The target is a ChrR-like cupin domain-containing protein from Bacillales, possibly a single domain of it: METENKHKLIKWEEMNWEPGIYENTEMSYLYEDEQGRLCFLVKLHPGSFIPMHDHPRREFAYLIKGDLILNENEVMKEGDFLTAGLAESHDVRTENGALLYVFIDYHVIRQRIVEIETTS

The starting binder is a nanobody: QVQLVESGGGMVQPGGSLRLSCAASGFRLRHFAMSWVRRAPGKGPEWVSTITILGDYKDYADSVKGRFTISRDNAKNTLYLQMNSLKPEDTALYYCAKSKGFGRGELDYWGQGTQVTVSS

Modelled complex:
């Protein structure tokens, strides 16, 4: 081994939960590296809704607890795995709450600005 | 509504220092990689610096490395750029910019900018 063992164990009881991107959600970040890989947990409280979106970087999600409804009618149950990439869109609902593990190959530490579009 | 408001620009002599601030509202800064971009007179946009979602990694354009420091205060929802040893070529309108999120590193929103002028 040319480097020290730097494995990282995060105990459930030590996780930091904070308000998430969407209403009625919480997030706990687990890992980020220089290549832009990102791991986190998401709690969706009962009644949560994440609007329709696509995934410019491939997302990998594992449902630890609860259930989700994708789009109108596709049910993701406890233990199920979901992956989505570019133009693979869904919205997400839960009636009873859910806990997800998410990995995203975020990829970008240094941003290149080829062109900036104005949005509002 | 997403808003980014830059401030702290001004006129300064070569070798001087300025600290730029970017106040964010309508979203939690914590969940996004954030960047500074500048536009000098007669030039297109130039990437200056990026800080990652967790803040563990920071990167800089070669032209500012060692002189500029990006930082964030998530509790205040504010991004900063400390600029030291300023040079005339640093004269530009400076924008803070938000990544798109959801694993996207592309920039989707920026403010009106704050003018930095380095002149004797």
């Amino acid at each position: 081994m040319e480097t020290e063992n730097k494995h990282k164990l995060i105990k459930w009881e030590e996780m930091n939960w904070e308000p998430g991107i969407y209403e009625n959600t919480e997030m706990s970040y687990l890992y980020e590296d220089e290549q832009g890989r990102l791991c986190f947990l998401v709690k969706l409280h009962p009644g949560s809704f994440i609007p329709m979106h696509d995934h410019p970087r491939r997302e990998f999600a594992y449902l630890i607890k609860g259930d989700l409804i994708l789009n109108e009618n596709e049910v993701m149950k406890e233990g199920d795995f979901l992956t989505a990439g570019l133009a693979e869109s869904h919205d997400v609902r839960t009636e009873n709450g859910a806990l997800l593990y998410v990995f995203i190959d975020y990829h970008v530490i240094r941003q290149r600005i080829v062109e900036i579009e104005t949005t509002s | 509504q997403v808003q980014l408001v830059e401030s702290g620009g001004g006129m300064v002599q070569p070798g001087g220092s300025l600290r730029l601030s970017c106040a964010a509202s309508g979203f939690r800064l914590r969940h996004f990689a954030m960047s500074w971009v500048r536009r000098a007179p007669g030039k297109g946009p130039e990437w200056v610096s990026t800080i990652t979602i967790l803040g563990d990694y920071k990167d800089y354009a070669d032209s500012v490395k060692g002189r500029f420091t990006i930082s964030r205060d998530n509790a205040k929802n504010t991004l900063y750029l400390q600029m030291n040893s300023l040079k005339p070529e640093d004269t530009a309108l400076y924008y803070c910019a938000k990544s798109k999120g959801f694993g996207r590193g592309e920039l989707d929103y920026w403010g009106q900018g704050t003018q930095v002028t380095v002149s004797s």

Residues are numbered sequentially along each chain, not by an antibody scheme. At the start, the binder's CDR1 loop lies against target Glu18 to Ile21, Met27 and Tyr29. CDR2 meets the acidic stretch from target Glu32 to Glu34, while CDR3 and the framework reach the target's C-terminal segment. All structures and binding changes here are computational predictions, not measurements. Each trial modifies the baseline, the best design so far.

## Trial 1: Arg30Thr, Tyr57Glu, Gly103Leu

Binder Arg30 forms a salt bridge with target Glu18, Tyr57 rests on target Glu32 to Glu34, and Gly103 grazes target Tyr106 and nearby residues. The substitutions are predicted to be strongly deleterious. No reliable pose emerges, but losing a salt bridge and placing a carboxylate beside an acidic stretch are both plausible costs.

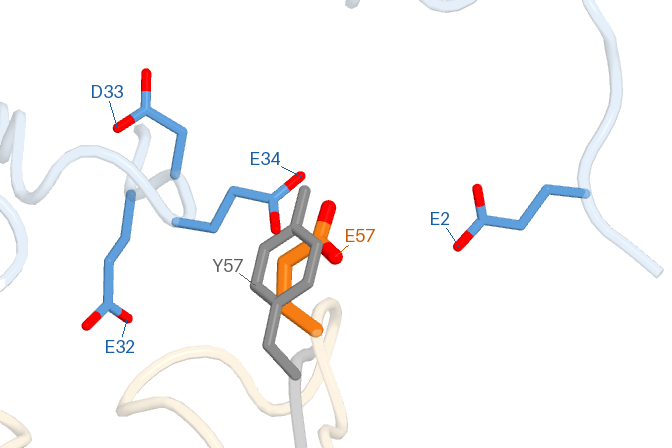
Tyr57Glu near target Glu32, Asp33 and Glu34, with the old side chain gray, the new one orange and target residues blue. The close-ups each come from a single predicted structure, whose polar contacts are dashed; the text counts only contacts that most of the models share.

## Trial 2: Phe102Met

Phe102, in CDR3, touches target Tyr22. With methionine, predicted affinity increases, and this becomes the baseline. Met102 settles among target Ile21, Met27, Tyr29, Leu38, Phe40 and Tyr106, and its backbone hydrogen-bonds to Tyr106. A flexible side chain probably enters this hydrophobic pocket more easily than a rigid ring.

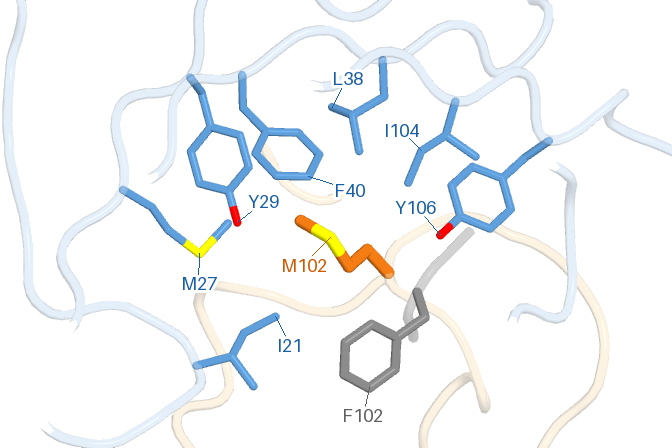
Phe102Met among target Ile21, Met27, Tyr29 and Phe40, with the old binder overlaid on the new pose.

## Trial 3: Ala33Trp, Asp56Ala, Arg104Pro

Binder Ala33 and Asp56 have no consistent partners, while Arg104 touches target Val108 and hydrogen-bonds to the Glu34 backbone. The combination is expected to enhance affinity, and all three substitutions are carried forward.

In a shifted pose, Trp33 lies against target Tyr106 and Val108, and Pro104 also meets Tyr106. The backbones of binder Gly55 and Ala56 hydrogen-bond to target Glu32. Added hydrophobic contact and removal of a negative charge near Glu32 could both help, though their contributions cannot be separated.

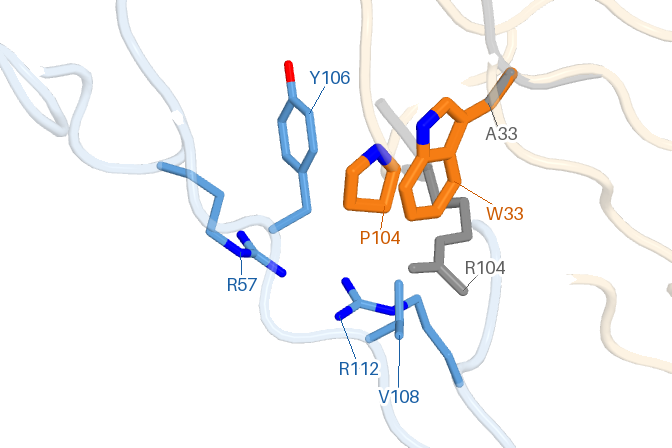
Arg104Pro and Ala33Trp near target Tyr106 and Val108, with the old binder overlaid on the new pose.

## Trial 4: Met102Tyr, Pro104Trp, Leu107Asn

Binder Met102 occupies the hydrophobic pocket, Pro104 touches target Tyr106, and Leu107 brushes target Val114 and Glu115. This variant is predicted to bind more weakly. The pose changes: Tyr102 still reaches the pocket but misses target Tyr29, Trp104 meets target Pro56, and Asn107 makes little contact. The larger rings may fit CDR3's position less well.

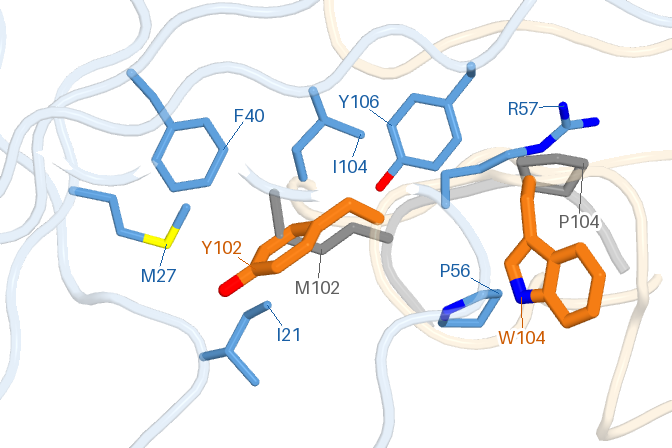
Met102Tyr and Pro104Trp with target Ile21, Phe40, Pro56 and Tyr106.

## Trial 5: His31Asn

His31, in CDR1, hydrogen-bonds to target Tyr29 and the Pro19 backbone while nestling against Gly20, Ile21, Met27 and Tyr29. Predicted affinity decreases with asparagine. Both hydrogen bonds survive, but packing against Met27 and Tyr29 does not, suggesting that the ring contributes shape as well as polar atoms.

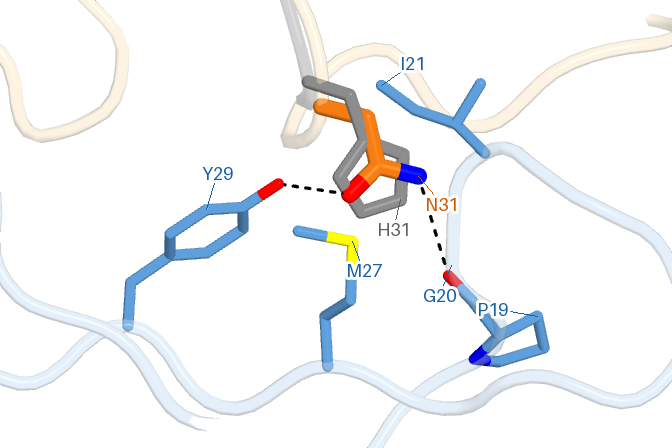
His31Asn beside target Pro19, Met27 and Tyr29.

## Trial 6: Phe32Tyr, Tyr57Arg

Binder Phe32 contacts target Ile21, and Tyr57 contacts target Glu34 and Val108. The pair is predicted to boost binding and joins the baseline.

Arg57 stays against Glu34 and hydrogen-bonds to the backbones of target Gln35 and Val108, whereas Tyr32 only grazes Ile21. Target Ile113 gains contacts with binder Thr50 and Asp59, plus a backbone hydrogen bond with Gly105. Arginine's long reach and positive charge plausibly suit this acidic edge, although neither substitution is tested alone.

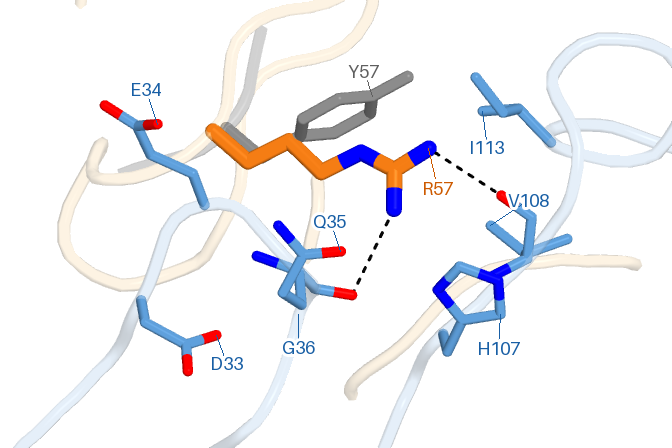
Tyr57Arg near target Glu34, Gln35 and Val108.

## Trial 7: Thr52Trp

Thr52, in CDR2, hydrogen-bonds to target Glu32. Tryptophan here is expected to reduce affinity. It spreads over target Glu32, Glu34, Gln35, Gly36 and Val108, but the hydrogen bond disappears, as does the one between binder Gly105 and target Ile113. Broader contact apparently fails to repay these specific interactions.

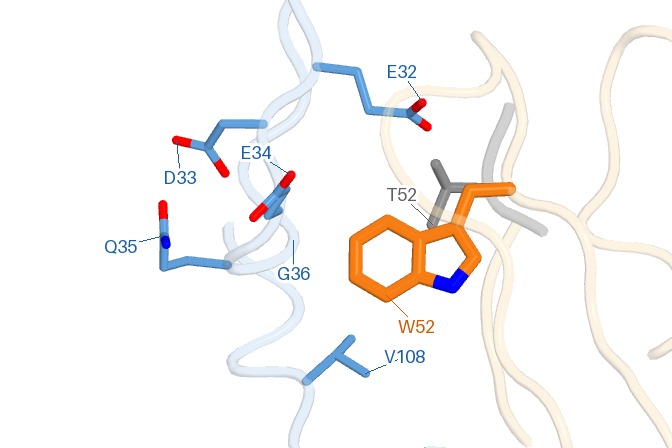
Thr52Trp with target Glu32 to Gly36 and Val108.

## Trial 8: Gly103Ile

Binder Gly103 sits just within reach of target Tyr106. The substitution is predicted to be deleterious. Ile103 finds target Pro56, but binder Gly105 and Leu107 lose their respective contacts with target Glu115 and Val114. A branched side chain may distort a loop that relies on glycine's backbone freedom.

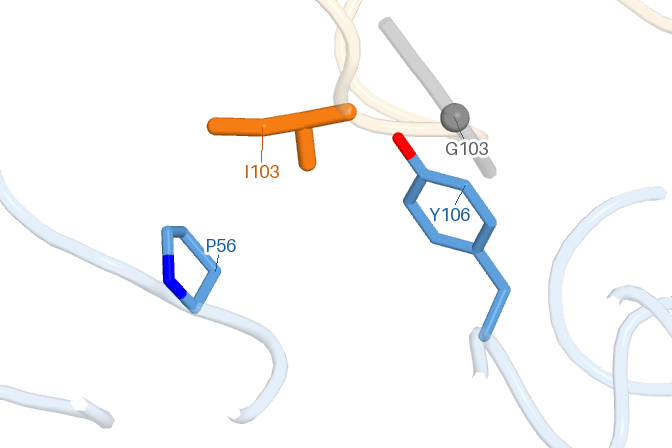
Gly103Ile near target Pro56 and Tyr106.

## Trial 9: Gly105Ile

Binder Gly105 makes backbone-to-backbone hydrogen bonds with target Ile113 and Glu115. Isoleucine is predicted to diminish binding. It touches target Pro56 instead, and binder Trp47, Thr50 and Asp59 lose contacts with the target's C-terminal segment. Having no side chain probably lets glycine bring the two backbones together.

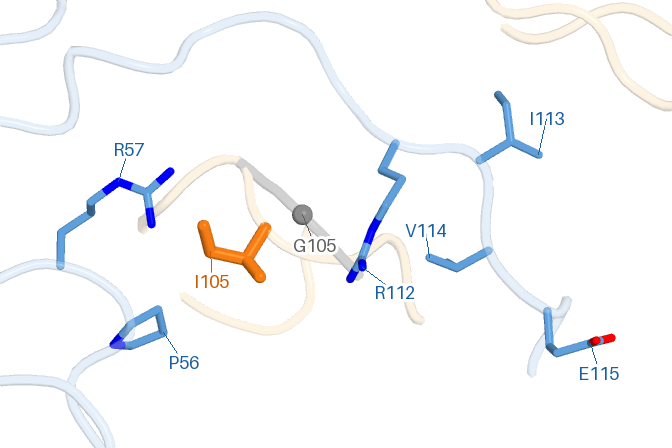
Gly105Ile with target Pro56, Ile113 and Glu115.

## Trial 10: Leu54Pro, Gly105Gln

Binder Leu54 lies on target Tyr29, Tyr31 and Glu32, bonding to Glu32 through its backbone, while Gly105 pairs with target Ile113 and Glu115. Predicted affinity decreases sharply.

The binder shifts, positions 53 to 55 lose their backbone bonds to Glu32, and Gln105 makes only glancing contacts. Proline has no amide hydrogen to donate, so it plausibly disrupts the CDR2 bonds while glutamine disturbs the CDR3 pairing.

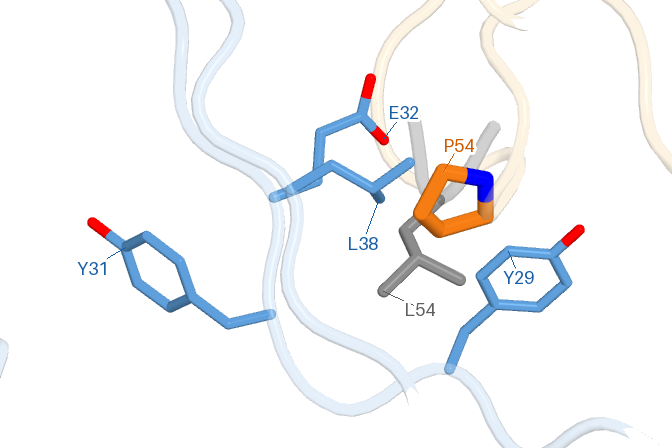
Leu54Pro beside target Tyr29, Tyr31 and Glu32.

## Trial 11: Ile53Tyr

Binder Ile53 touches target Tyr29 and bonds to Glu32 through its backbone. The variant is predicted to bind much more weakly. Tyr53 keeps both interactions, reaches target Leu38 and hydrogen-bonds to Tyr106. However, the pose shifts, and binder Trp33, Trp47 and Thr50 lose contacts. Making room for the ring seems to cost more elsewhere than it gains locally.

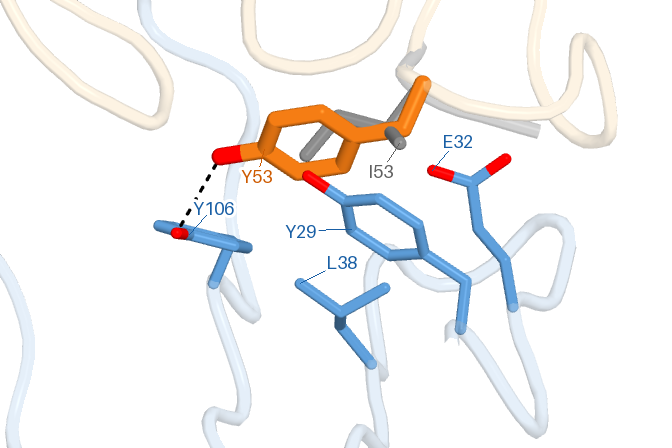
Ile53Tyr among target Tyr29, Glu32, Leu38 and Tyr106.

## Trial 12: Thr50Tyr, Arg57Ile

Binder Thr50 touches target Ile113, and Arg57 bonds to the backbones of target Gln35 and Val108. Together the substitutions are expected to reduce affinity. Tyr50 still meets Ile113, and Ile57 rests on target Glu34 and Val108, but its side chain cannot hydrogen-bond. That loss, along with binder Gly105's backbone pairing, may explain the result.

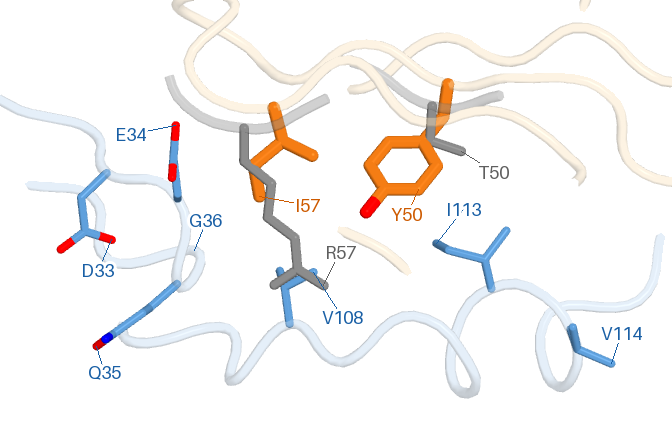
Arg57Ile and Thr50Tyr near target Glu34, Gln35, Val108 and Ile113.

## Trial 13: Arg28Thr, His31Asn

Binder Arg28 forms a salt bridge with target Glu18 and touches Pro19, while His31 sits between target Pro19 to Ile21, Met27 and Tyr29. The pair is predicted to be deleterious. Thr28 hardly reaches the target, and Asn31 keeps its hydrogen bonds but misses Met27. Given trial 5, His31Asn could be enough to account for this.

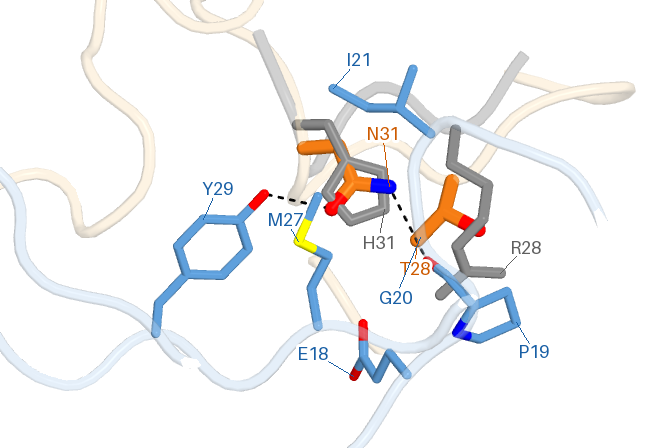
His31Asn and Arg28Thr with target Glu18, Pro19, Met27 and Tyr29.

## Trial 14: Arg28Ser

Here binder Arg28, the partner of target Glu18 and Pro19, changes alone. The substitution is predicted to be neutral, and the baseline stays. Ser28 has no lasting contact, so this salt bridge appears dispensable, perhaps because binder Arg30 also pairs with Glu18.

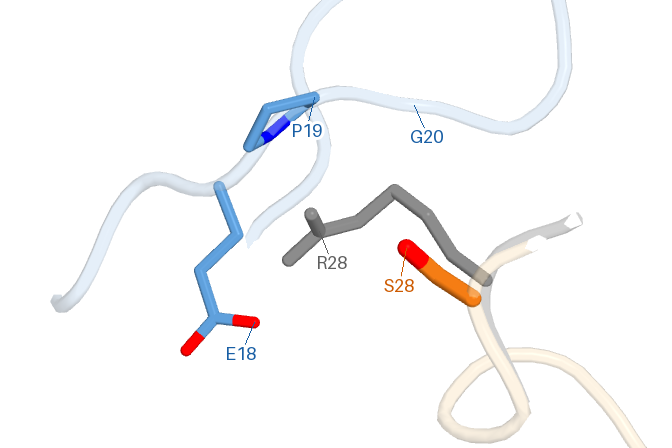
Arg28Ser near target Glu18, Pro19 and Gly20.

## Trial 15: Asp108Thr

Asp108, in CDR3, has no regular target partner. Predicted affinity is essentially unchanged, and the substitution is not kept. Thr108 also stays clear of the target. The pose shifts and trades some contacts along the target's C-terminal segment, apparently with little net effect.

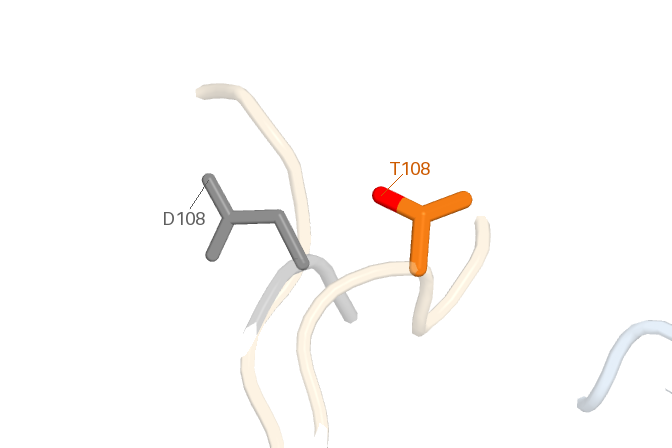
Asp108Thr, with no target residue close enough to draw.

## Trial 16: Leu54Gln, Leu107Ile

Binder Leu54 covers target Tyr29, Tyr31 and Glu32, and Leu107 touches target Val114. These changes are predicted to diminish binding. In a shifted pose, Gln54 keeps its backbone bond to Glu32 but leaves Tyr31, and Ile107 leaves Val114. Either added polarity at 54 or altered branching at 107 could be responsible.

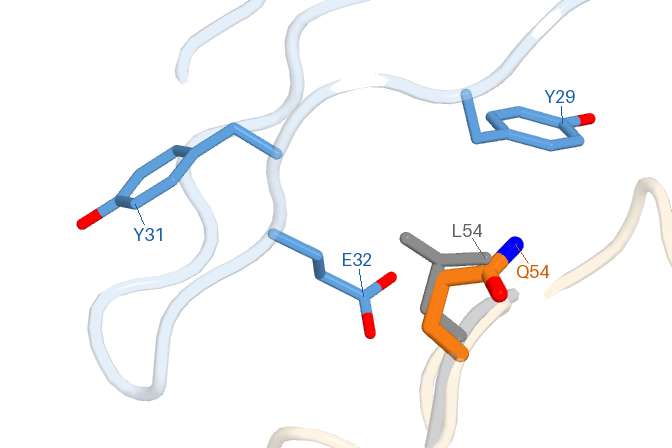
Leu54Gln beside target Tyr29, Tyr31 and Glu32.

## Trial 17: Tyr32Trp, Gly55Tyr

Binder Tyr32 skims target Ile21, and the Gly55 backbone bonds to target Glu32. The substitutions are expected to reduce affinity greatly. Trp32 now rests on Ile21, and Tyr55 keeps the backbone bond and adds a hydrogen bond to target Lys8. Yet the binder moves, losing contacts from Trp33, Trp47 and Thr50. Added bulk may strain the fit, though similar losses at 47 and 50 are tolerated in trial 15, so contacts explain this only partly.

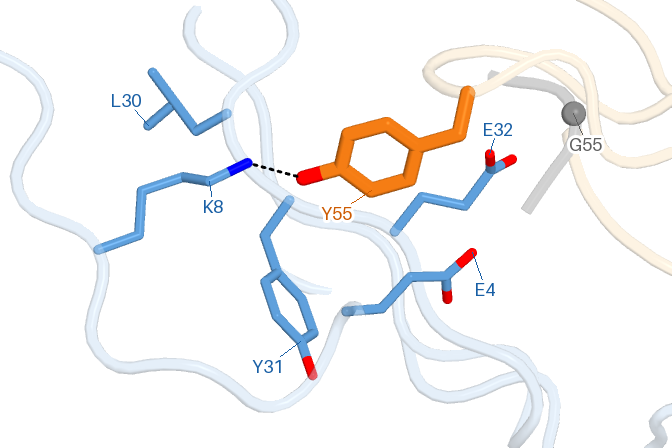
Gly55Tyr near target Lys8, Tyr31 and Glu32.

## Trial 18: His31Asn

This substitution returns alone, now on the baseline containing Tyr32 and Arg57, where binder His31 still touches target Pro19 to Ile21, Met27 and Tyr29. The variant is predicted to bind more weakly. Asn31 retains both hydrogen bonds but lacks the Met27 contact, a loss common to all three asparagine variants and a likely cause.

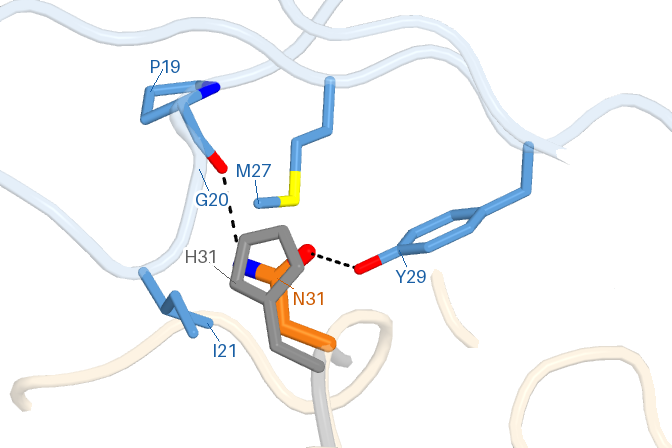
His31Asn with target Pro19, Ile21, Met27 and Tyr29.

## Trial 19: Thr52Leu, Ile53Arg, Glu106Arg

Binder Thr52 and the Ile53 backbone bond to target Glu32, Ile53 touches target Tyr29, and Glu106 brushes target Glu115. The combination is predicted to be strongly deleterious.

Arg53 gains a salt bridge with Glu32, but Leu52 loses its hydrogen bond, and Arg106 remains peripheral. Binder Gly105 also loses its bond to target Ile113. These losses, and a bulky charged group beside target Leu38, may outweigh the new ion pair.

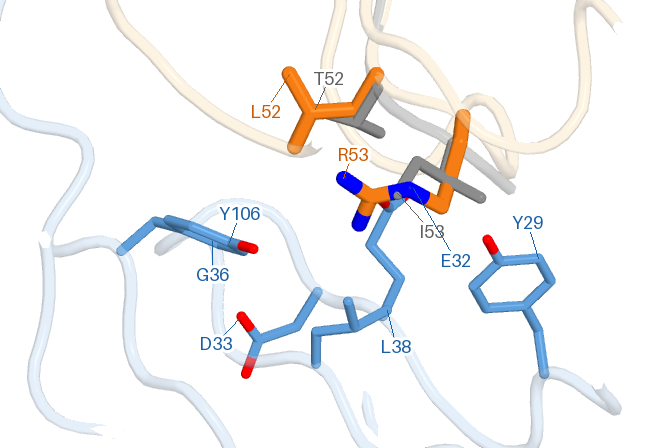
Ile53Arg and Thr52Leu near target Tyr29, Glu32 and Leu38.

## The resulting design

The best design overall is the baseline from trial 6: QVQLVESGGGMVQPGGSLRLSCAASGFRLRHYWMSWVRRAPGKGPEWVSTITILGARKDYADSVKGRFTISRDNAKNTLYLQMNSLKPEDTALYYCAKSKGMGPGELDYWGQGTQVTVSS

It carries Phe32Tyr, Ala33Trp, Asp56Ala, Tyr57Arg, Phe102Met and Arg104Pro. It is predicted to bind much more tightly than the starting nanobody, with a confidently modelled interface.

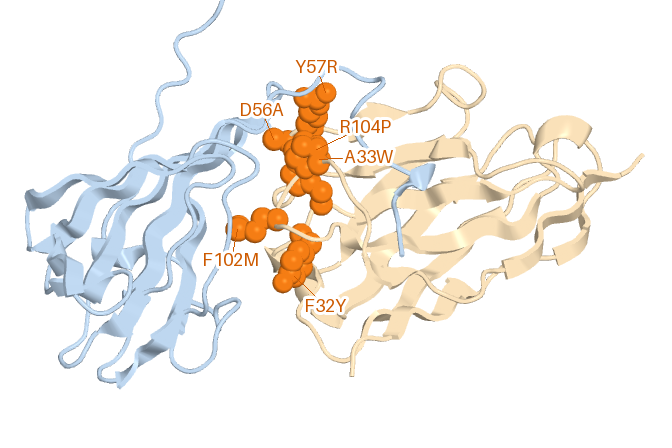
The final complex, with the target pale blue, the binder pale orange and substituted side chains as orange spheres.

## What this target wants

The predictions favor a flexible hydrophobic side chain at binder position 102, where methionine fits among target Ile21, Met27, Tyr29 and Phe40. Beside it, they prefer histidine to asparagine at 31, probably because it combines hydrogen bonding with packing.

Around target Glu32, they favor a compact CDR2 that offers the Thr52 hydroxyl and the backbone of positions 53 to 56, with aliphatic residues at 53 and 54 and small, uncharged ones at 55 and 56. Binder Arg57 bonds to the target backbone, while Trp33 and Pro104 cover target Tyr106 and Val108, although each arrives with other substitutions. Glycine is preferred to isoleucine at 103 and 105, apparently letting CDR3 pair with target Ile113 and Glu115.

Binder positions 28 and 108 tolerate the single substitutions tried. The changes to avoid, by these predictions, are large side chains at 52 and 53, and probably proline at 54 and bulk at 55. New contacts at one residue often come at the expense of the fit elsewhere.